# Designing a minibinder against a GntR-type HTH domain

How can a small helical protein grip a surface that mixes charge with grease? This site, on an HTH gntR-type domain-containing protein from a Deltaproteobacteria bacterium, sets several arginines and a glutamate beside aromatic and aliphatic side chains. All structures and binding effects here are inferred by computation, not measured.

Target sequence: MERISLSEWVYFRLKKAIEGGAIKPGTRLMEVHLARKLGVSRTPVREALLRLVSEGCVKWVPFRGFYVRGEKDGGPLGPQGPARRSP

Starting binder, 94 residues: SDEAELERLIAQLSAESRRAVREFISRVFRAEGEGGDSEEARDEIADLRGDFRTWIRREAPPQDQRLLRRIARLFARMRGLSPGQRRRLLELLQ

Predicted structure:
């Protein structure tokens, strides 16, 4: 079996969870929490998150965090869904 | 002192970088105020520090990158700032 990097392993796990609906649009992805849950350091997690950002699956808002993006309209990056929030 | 060194480094930043540092630091202070010493607050602060390092590498003006890395290291050591010290730091970043 070919060896993959830790960041690739994290990337595939996150992408699968997002595409499969286990992680919902609008969910904030905290790198420290994910690193703990997956048993890896924060570096491969951030690398995976930034790759997902480049692919449009995740939005990075500097100093606010990473968020799962809705491909259509949902999530914190598009039009607000059923709005119950103030800014 | 770390505070005096931080002030000297901030004085050398472009306006763009000063604004980014202000945003980063204000977010850290907010997380500390809302969460105290909780694990959740520590996690958020760690994520903010990672964001700042990523921003420095990918988006910061190249001429500021060395200064911004030094600022990040100094700020990471500056724990337990008083409310007055926090206000003063944010004022320096205007």
């Amino acid at each position: 079996m070919e060896r993959i990097s830790l960041s690739e392993w994290v990337y595939f796990r996150l992408k699968k969870a997002i595409e499969g609906g286990a992680i919902k649009p609008g969910t904030r992805l905290m790198e420290v929490h994910l690193a703990r849950k997956l048993g890896v350091s924060r570096t491969p997690v951030r690398e995976a998150l930034l790759r997902l950002v480049s692919e449009g699956c995740v939005k990075w808002v500097p100093f606010r965090g990473f968020y799962v993006r809705g491909e259509k309209d949902g999530g914190p990056l598009g039009p607000q869904g059923p709005a119950r929030r103030s800014p | 002192s770390d505070e005096a060194e931080l002030e000297r480094l901030i004085a050398q930043l472009s306006a763009e970088s000063r604004r980014a540092v202000r945003e980063f630091i204000s977010r850290v202070f907010r997380a500390e105020g809302e969460g105290g010493d909780s694990e959740e607050a520590r996690d958020e602060i760690a994520d903010l520090r990672g964001d700042f390092r990523t921003w420095i590498r990918r988006e910061a003006p190249p001429q500021d990158q060395r200064l911004l890395r030094r600022i990040a290291r100094l700020f990471a050591r500056m724990r337990g700032l008083s409310p007055g010290q926090r206000r003063r730091l944010l004022e320096l970043l205007q």

Substitutions are always in the binder. Each mutant is compared with the baseline, the best design so far.

## Mutant 1

Q: Glu23 and Phe24, in helix 2, pack on target Phe63. Glu23 also forms a salt bridge with target Arg64, while Glu40 has no steady contact. Is Glu23His + Phe24Leu + Glu40Asp likely to hurt the interaction?

A: Yes, it likely hurts, and no reliable pose emerges. Losing a negative charge and a phenyl ring may both matter.

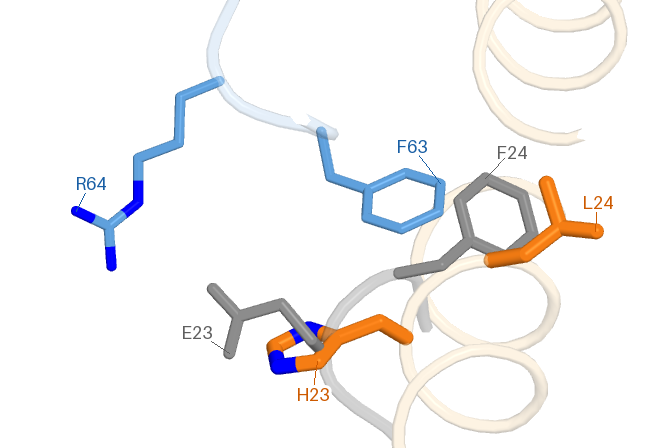
Glu23His and Phe24Leu near target Phe63 and Arg64, with old side chains gray, new ones orange and target residues blue. In every panel, a dashed line is a polar contact in that particular model; the text goes by what most predictions agree on, which may be fewer bonds.

## Mutant 2

Q: Leu48 and Phe52, in helix 3, both rest against target Phe63. If I introduce Leu48Tyr + Phe52Trp, does predicted binding go down?

A: Yes, it drops, leaving the pose uncertain. Two larger side chains may crowd the space around that ring.

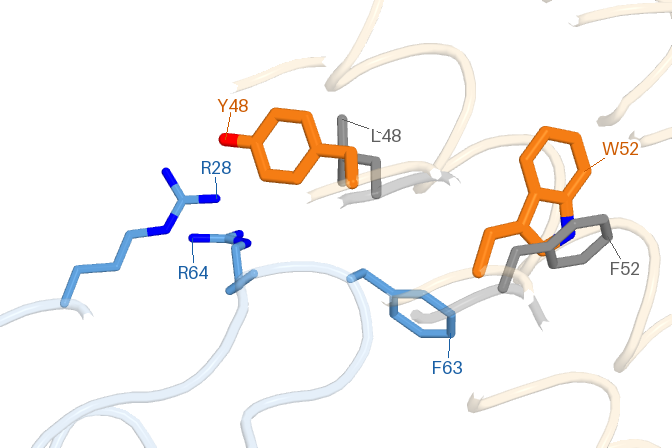
Leu48Tyr and Phe52Trp with target Arg28, Phe63 and Arg64.

## Mutant 3

Q: Leu48 contacts only target Phe63. What happens to binding in the Leu48Val mutant?

A: It likely goes down, with no dependable pose. Valine is shorter and less suited to a helix, so being hydrophobic is apparently not enough here.

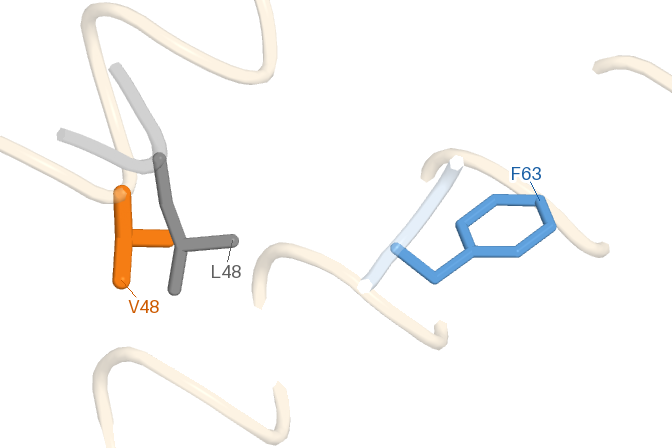
Leu48Val beside target Phe63.

## Mutant 4

Q: Ala46 makes a backbone hydrogen bond to target Arg42, and Trp55 packs on target Phe63. Asp51 pairs with target Arg46, and both packs against and hydrogen-bonds to target Trp60 and Phe63, the latter through its backbone. Is Ala46Thr + Asp51Trp + Trp55Ile predicted to enhance affinity, reduce it or be neutral?

A: It is predicted to reduce affinity sharply, and the pose is unresolved. Tryptophan cannot reproduce Asp51's polar network, a plausible cause, though three residues change together.

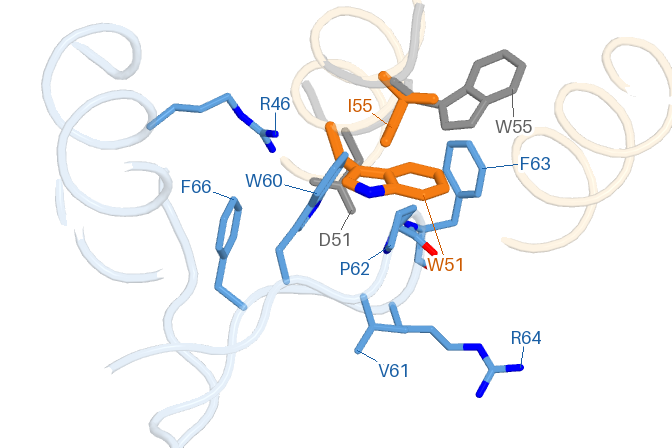
Asp51Trp and Trp55Ile, laid onto the earlier pose, near target Arg46, Trp60 and Phe63.

## Mutant 5

Q: Glu23 touches target Phe63 and pairs with target Arg64. Would dropping Glu23Asp from the panel mean missing a better binder?

A: No, predicted binding declines and no trustworthy pose remains. The charge is unchanged, which suggests that glutamate's extra methylene matters for reach or helix stability.

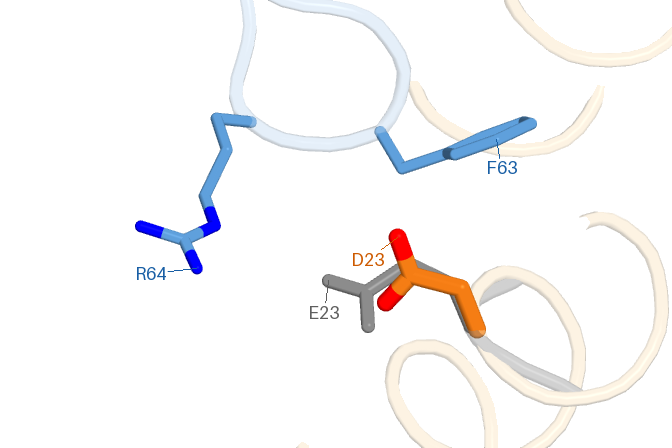
Glu23Asp, laid onto the earlier pose, with target Phe63 and Arg64.

## Mutant 6

Q: Glu23 and Phe24 lie against target Phe63, while Glu23 and Glu44 pair with target Arg64 and Arg28, respectively. Is Glu23Lys + Phe24His + Glu44Val likely to weaken the interaction?

A: Yes, it probably does, and the binder cannot be placed with confidence. Removing two acids and adding a lysine presumably suits this arginine-rich surface poorly.

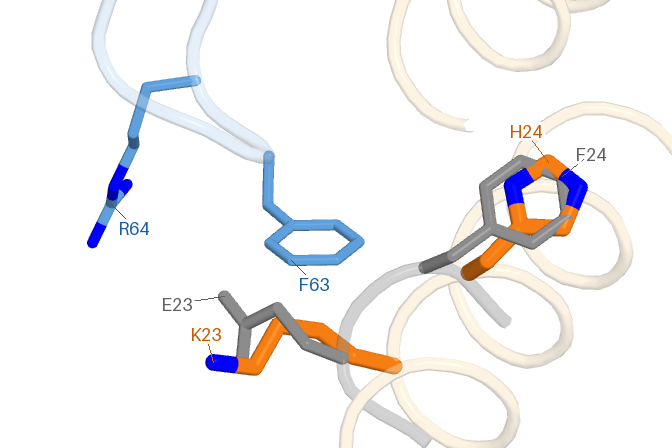
Glu23Lys and Phe24His near target Phe63 and Arg64.

## Mutant 7

Q: Leu48 and Phe52 pack on target Phe63. Thr54 hydrogen-bonds to target Arg46 and touches target Arg46, Leu50 and Trp60. With Leu48Tyr + Phe52Asn + Thr54Ala, does modelled binding fall?

A: Yes, steeply, with no reliable pose. Asparagine makes a greasy contact polar and alanine lacks threonine's hydroxyl, but no single substitution can be blamed.

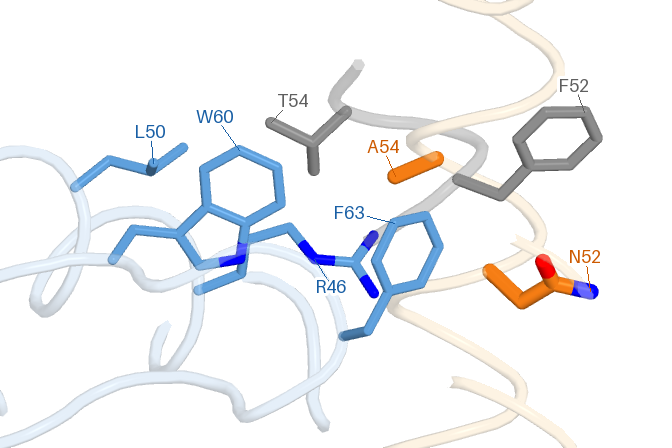
Thr54Ala and Phe52Asn with target Arg46, Leu50, Trp60 and Phe63.

## Mutant 8

Q: Glu39 forms a salt bridge with target Arg36, and Glu59 grazes target Trp60 and Pro62. What happens to binding with Glu39Asp + Glu59Tyr?

A: It likely goes down. Tyr59 packs on target Trp60 and binder Asp43 gains a salt bridge to target Arg42, but the shorter Asp39 holds no steady contact. Binder Ala46 and Asp47 also lose contacts with target Arg42, Met30 and Glu31. These losses may outweigh the gains.

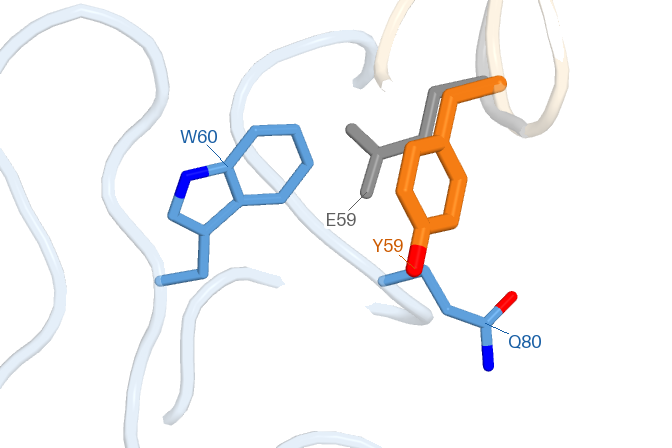
Glu59Tyr with target Trp60 and Gln80, the old binder laid onto the new pose.

## Mutant 9

Q: Ala46 and Asp47 make backbone hydrogen bonds to target Arg42 and Arg46, respectively. Asp47 also packs on target Met30 and Val32 and bonds to the backbone of target Glu31 and Val32, close to Glu31's negative charge. How would you categorise the predicted effect of Ala46Glu + Asp47Thr?

A: Strongly affinity-enhancing in the model, so this becomes the baseline. Glu46 packs on target Arg42 and forms a salt bridge with it, while Thr47 and binder Asp43 add hydrogen bonds to the same arginine.

Position 47 gives up its contacts with target Met30, Glu31 and Val32, and binder Arg53 no longer sits near target Arg42. Moving the acid away from a like charge and toward an opposite one probably explains the gain, though the credit is shared.

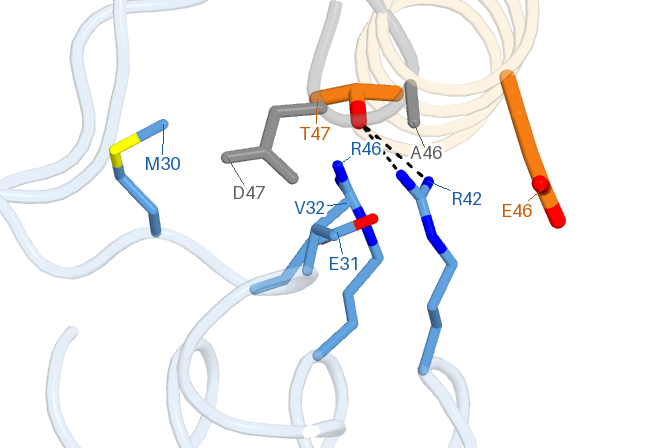
Asp47Thr and Ala46Glu with target Met30, Glu31, Val32, Arg42 and Arg46.

## Mutant 10

Q: Arg27 packs on target Phe63 and Arg64, despite sharing the latter's charge. Thr47 bonds to target Arg42 and Arg46, and Glu59 brushes target Trp60 and Pro62. Would skipping Arg27Ser + Thr47Asp + Glu59Tyr mean missing a better binder?

A: No, predicted binding falls a long way. Ser27 bonds to the backbone of target Phe63 but loses the packing, and Tyr59 rests on target Trp60. Asp47 pairs with target Arg42 yet returns a negative charge beside target Glu31. That repulsion and the lost packing are both plausible costs.

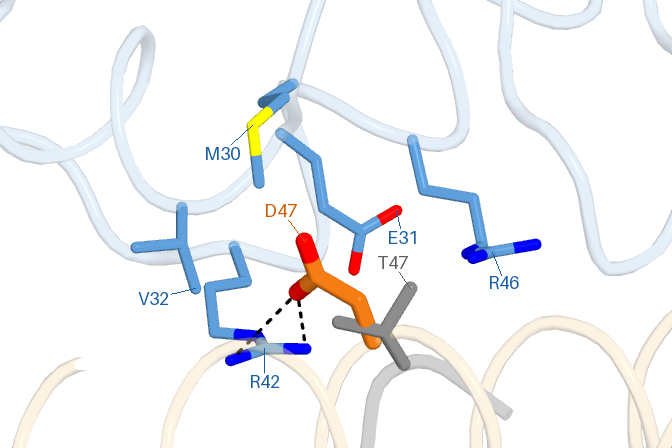
Thr47Asp with target Glu31, Val32, Arg42 and Arg46.

## Mutant 11

Q: Phe52 lies against target Phe63. Is Phe52Leu likely to hurt the interaction?

A: No, it is predicted to help, and Leu52 joins the baseline. It packs on the same ring, so the contacts alone do not explain the gain. A smaller hydrophobic side chain may simply fit more comfortably.

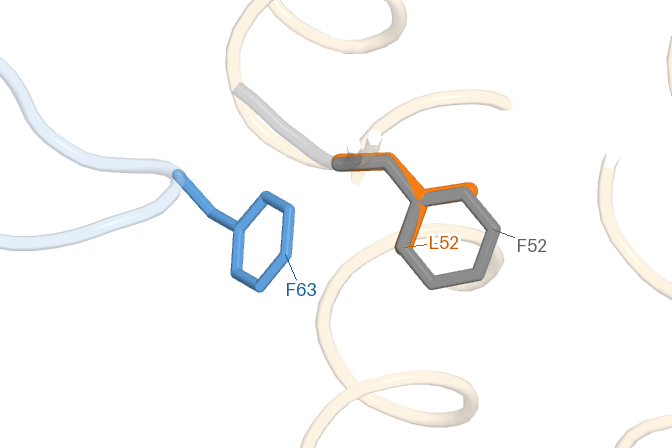
Phe52Leu beside target Phe63.

## Mutant 12

Q: Glu23 and Leu52 both touch target Phe63, and Glu23 pairs with target Arg64. If I introduce Glu23Arg + Leu52Phe, does predicted binding go down?

A: Yes, it drops heavily. Both new residues still pack on target Phe63, but the salt bridge is gone. Its loss probably adds to the cost of undoing Phe52Leu.

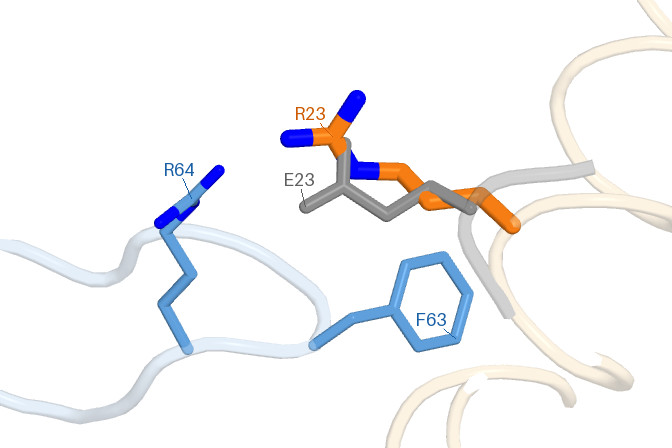
Glu23Arg with target Phe63 and Arg64.

## Mutant 13

Q: Glu16, in helix 2, has no steady contact with the target. What happens to binding in the Glu16Phe mutant?

A: It likely goes down. Phe16 finds no steady partner either, and binder Trp55 gains packing on target Phe63, so the contacts leave the decline unexplained.

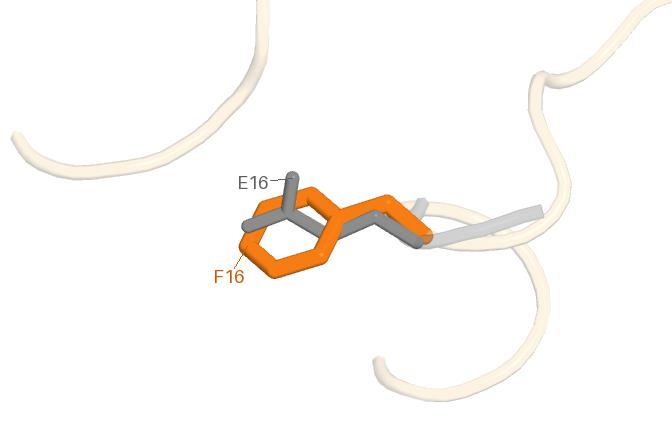
Glu16Phe, with no target residue close enough to be drawn.

## Mutant 14

Q: Glu23 pairs with target Arg64 and, like Leu52, packs on target Phe63. Arg58 only skims target Leu50. Is Glu23Asp + Leu52Lys + Arg58Lys expected to raise affinity, lower it or leave it alone?

A: It is expected to lower affinity greatly, and no credible pose appears. Glu23Asp already fares worse alone, and a charge at hydrophobic position 52 probably compounds the damage.

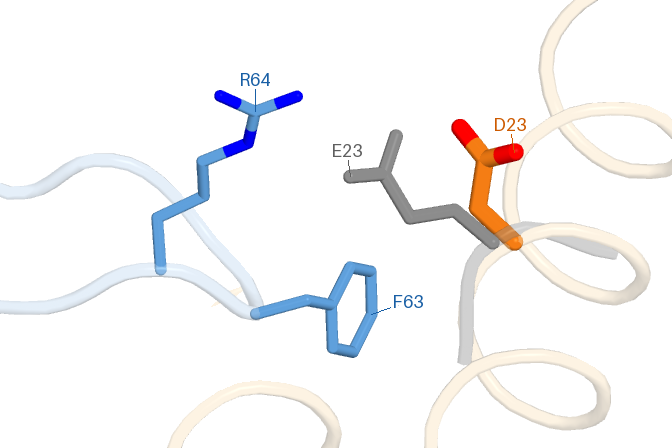
Glu23Asp, laid onto the earlier pose, near target Phe63 and Arg64.

## Mutant 15

Q: Glu46 lies against target Arg42, Leu48 touches target Phe63, and Gly50 makes a backbone hydrogen bond to target Arg46. Would leaving out Glu46Tyr + Leu48Phe + Gly50Trp mean missing a better binder?

A: No, predicted binding declines severely and the pose becomes uncertain. Three aromatic side chains may overfill the interface, and target Arg42 loses an acidic neighbour.

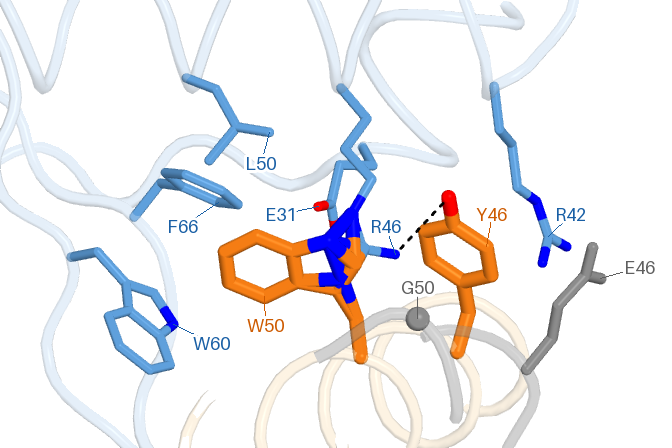
Gly50Trp and Glu46Tyr with target Glu31, Arg42, Arg46 and Trp60.

## Mutant 16

Q: Gly50 bonds through its backbone to target Arg46, Glu59 grazes target Trp60, and Gln65, in helix 4, has no steady contact. Is Gly50Ala + Glu59Arg + Gln65Arg likely to hurt the interaction?

A: No, it should help according to the model, and all three are kept. Ala50 packs on target Arg46, while Arg59 and binder Trp55 pack on target Trp60. Arg65 makes no steady contact, and backbone hydrogen bonds from positions 47 and 50 to target Arg46 disappear.

Alanine may fill a small gap and steady the helix, and arginine can lie well against an indole ring. Neither is tested alone.

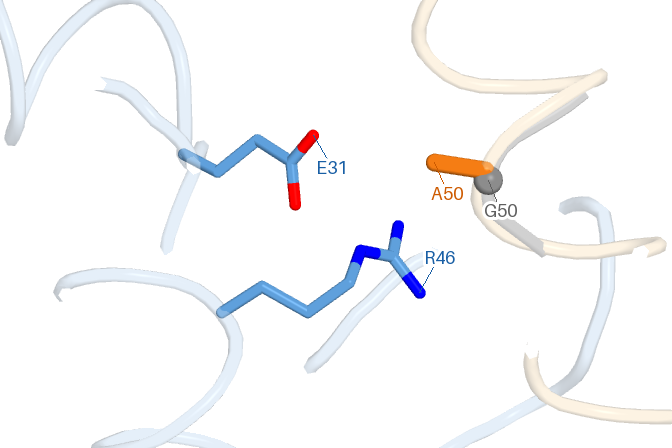
Gly50Ala with target Glu31 and Arg46.

## The final design

Mutant 16 is the best overall. It carries Ala46Glu + Asp47Thr + Gly50Ala + Phe52Leu + Glu59Arg + Gln65Arg, has a confidently modelled interface, and is predicted to bind far better than the start.

Final sequence: SDEAELERLIAQLSAESRRAVREFISRVFRAEGEGGDSEEARDEIETLRADLRTWIRRRAPPQDRRLLRRIARLFARMRGLSPGQRRRLLELLQ

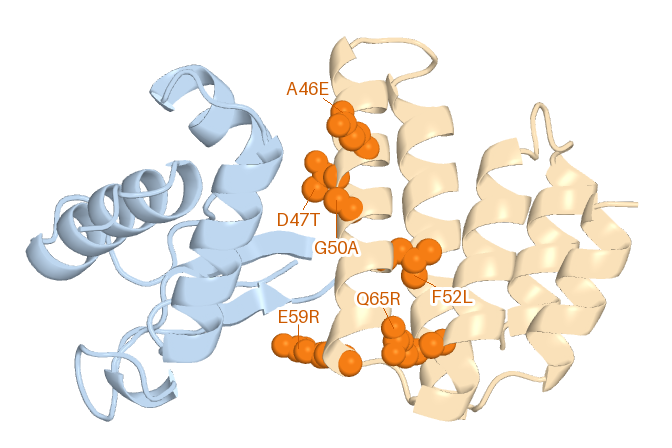
The whole final complex, with the target pale blue, the binder pale orange and side chains that differ from the start as orange spheres.

## What this target wants

The predictions favor a snug wrap around target Phe63, supplied by binder Glu23, Phe24, Arg27, Leu48 and Leu52. In single substitutions, leucine beats valine at 48 and phenylalanine at 52.

They also favor acids facing the target's arginines: binder Glu23 for Arg64, Asp43 for Arg36, Glu46 for Arg42 and Asp51 for Arg46. Length appears to matter, since aspartate does not replace glutamate at 23. Binder Thr47 and Thr54 add neutral hydrogen bonds to target Arg42 and Arg46, and a small alanine fits at 50. Binder Asp51, Thr54, Trp55 and Arg59 cover target Trp60.

The predictions argue against an acid at 47 near target Glu31, a positive charge at 23, polar residues at 52, and bulky aromatics at 48, 50 or 51. These warnings rest on combined substitutions, so they are less certain than the single comparisons.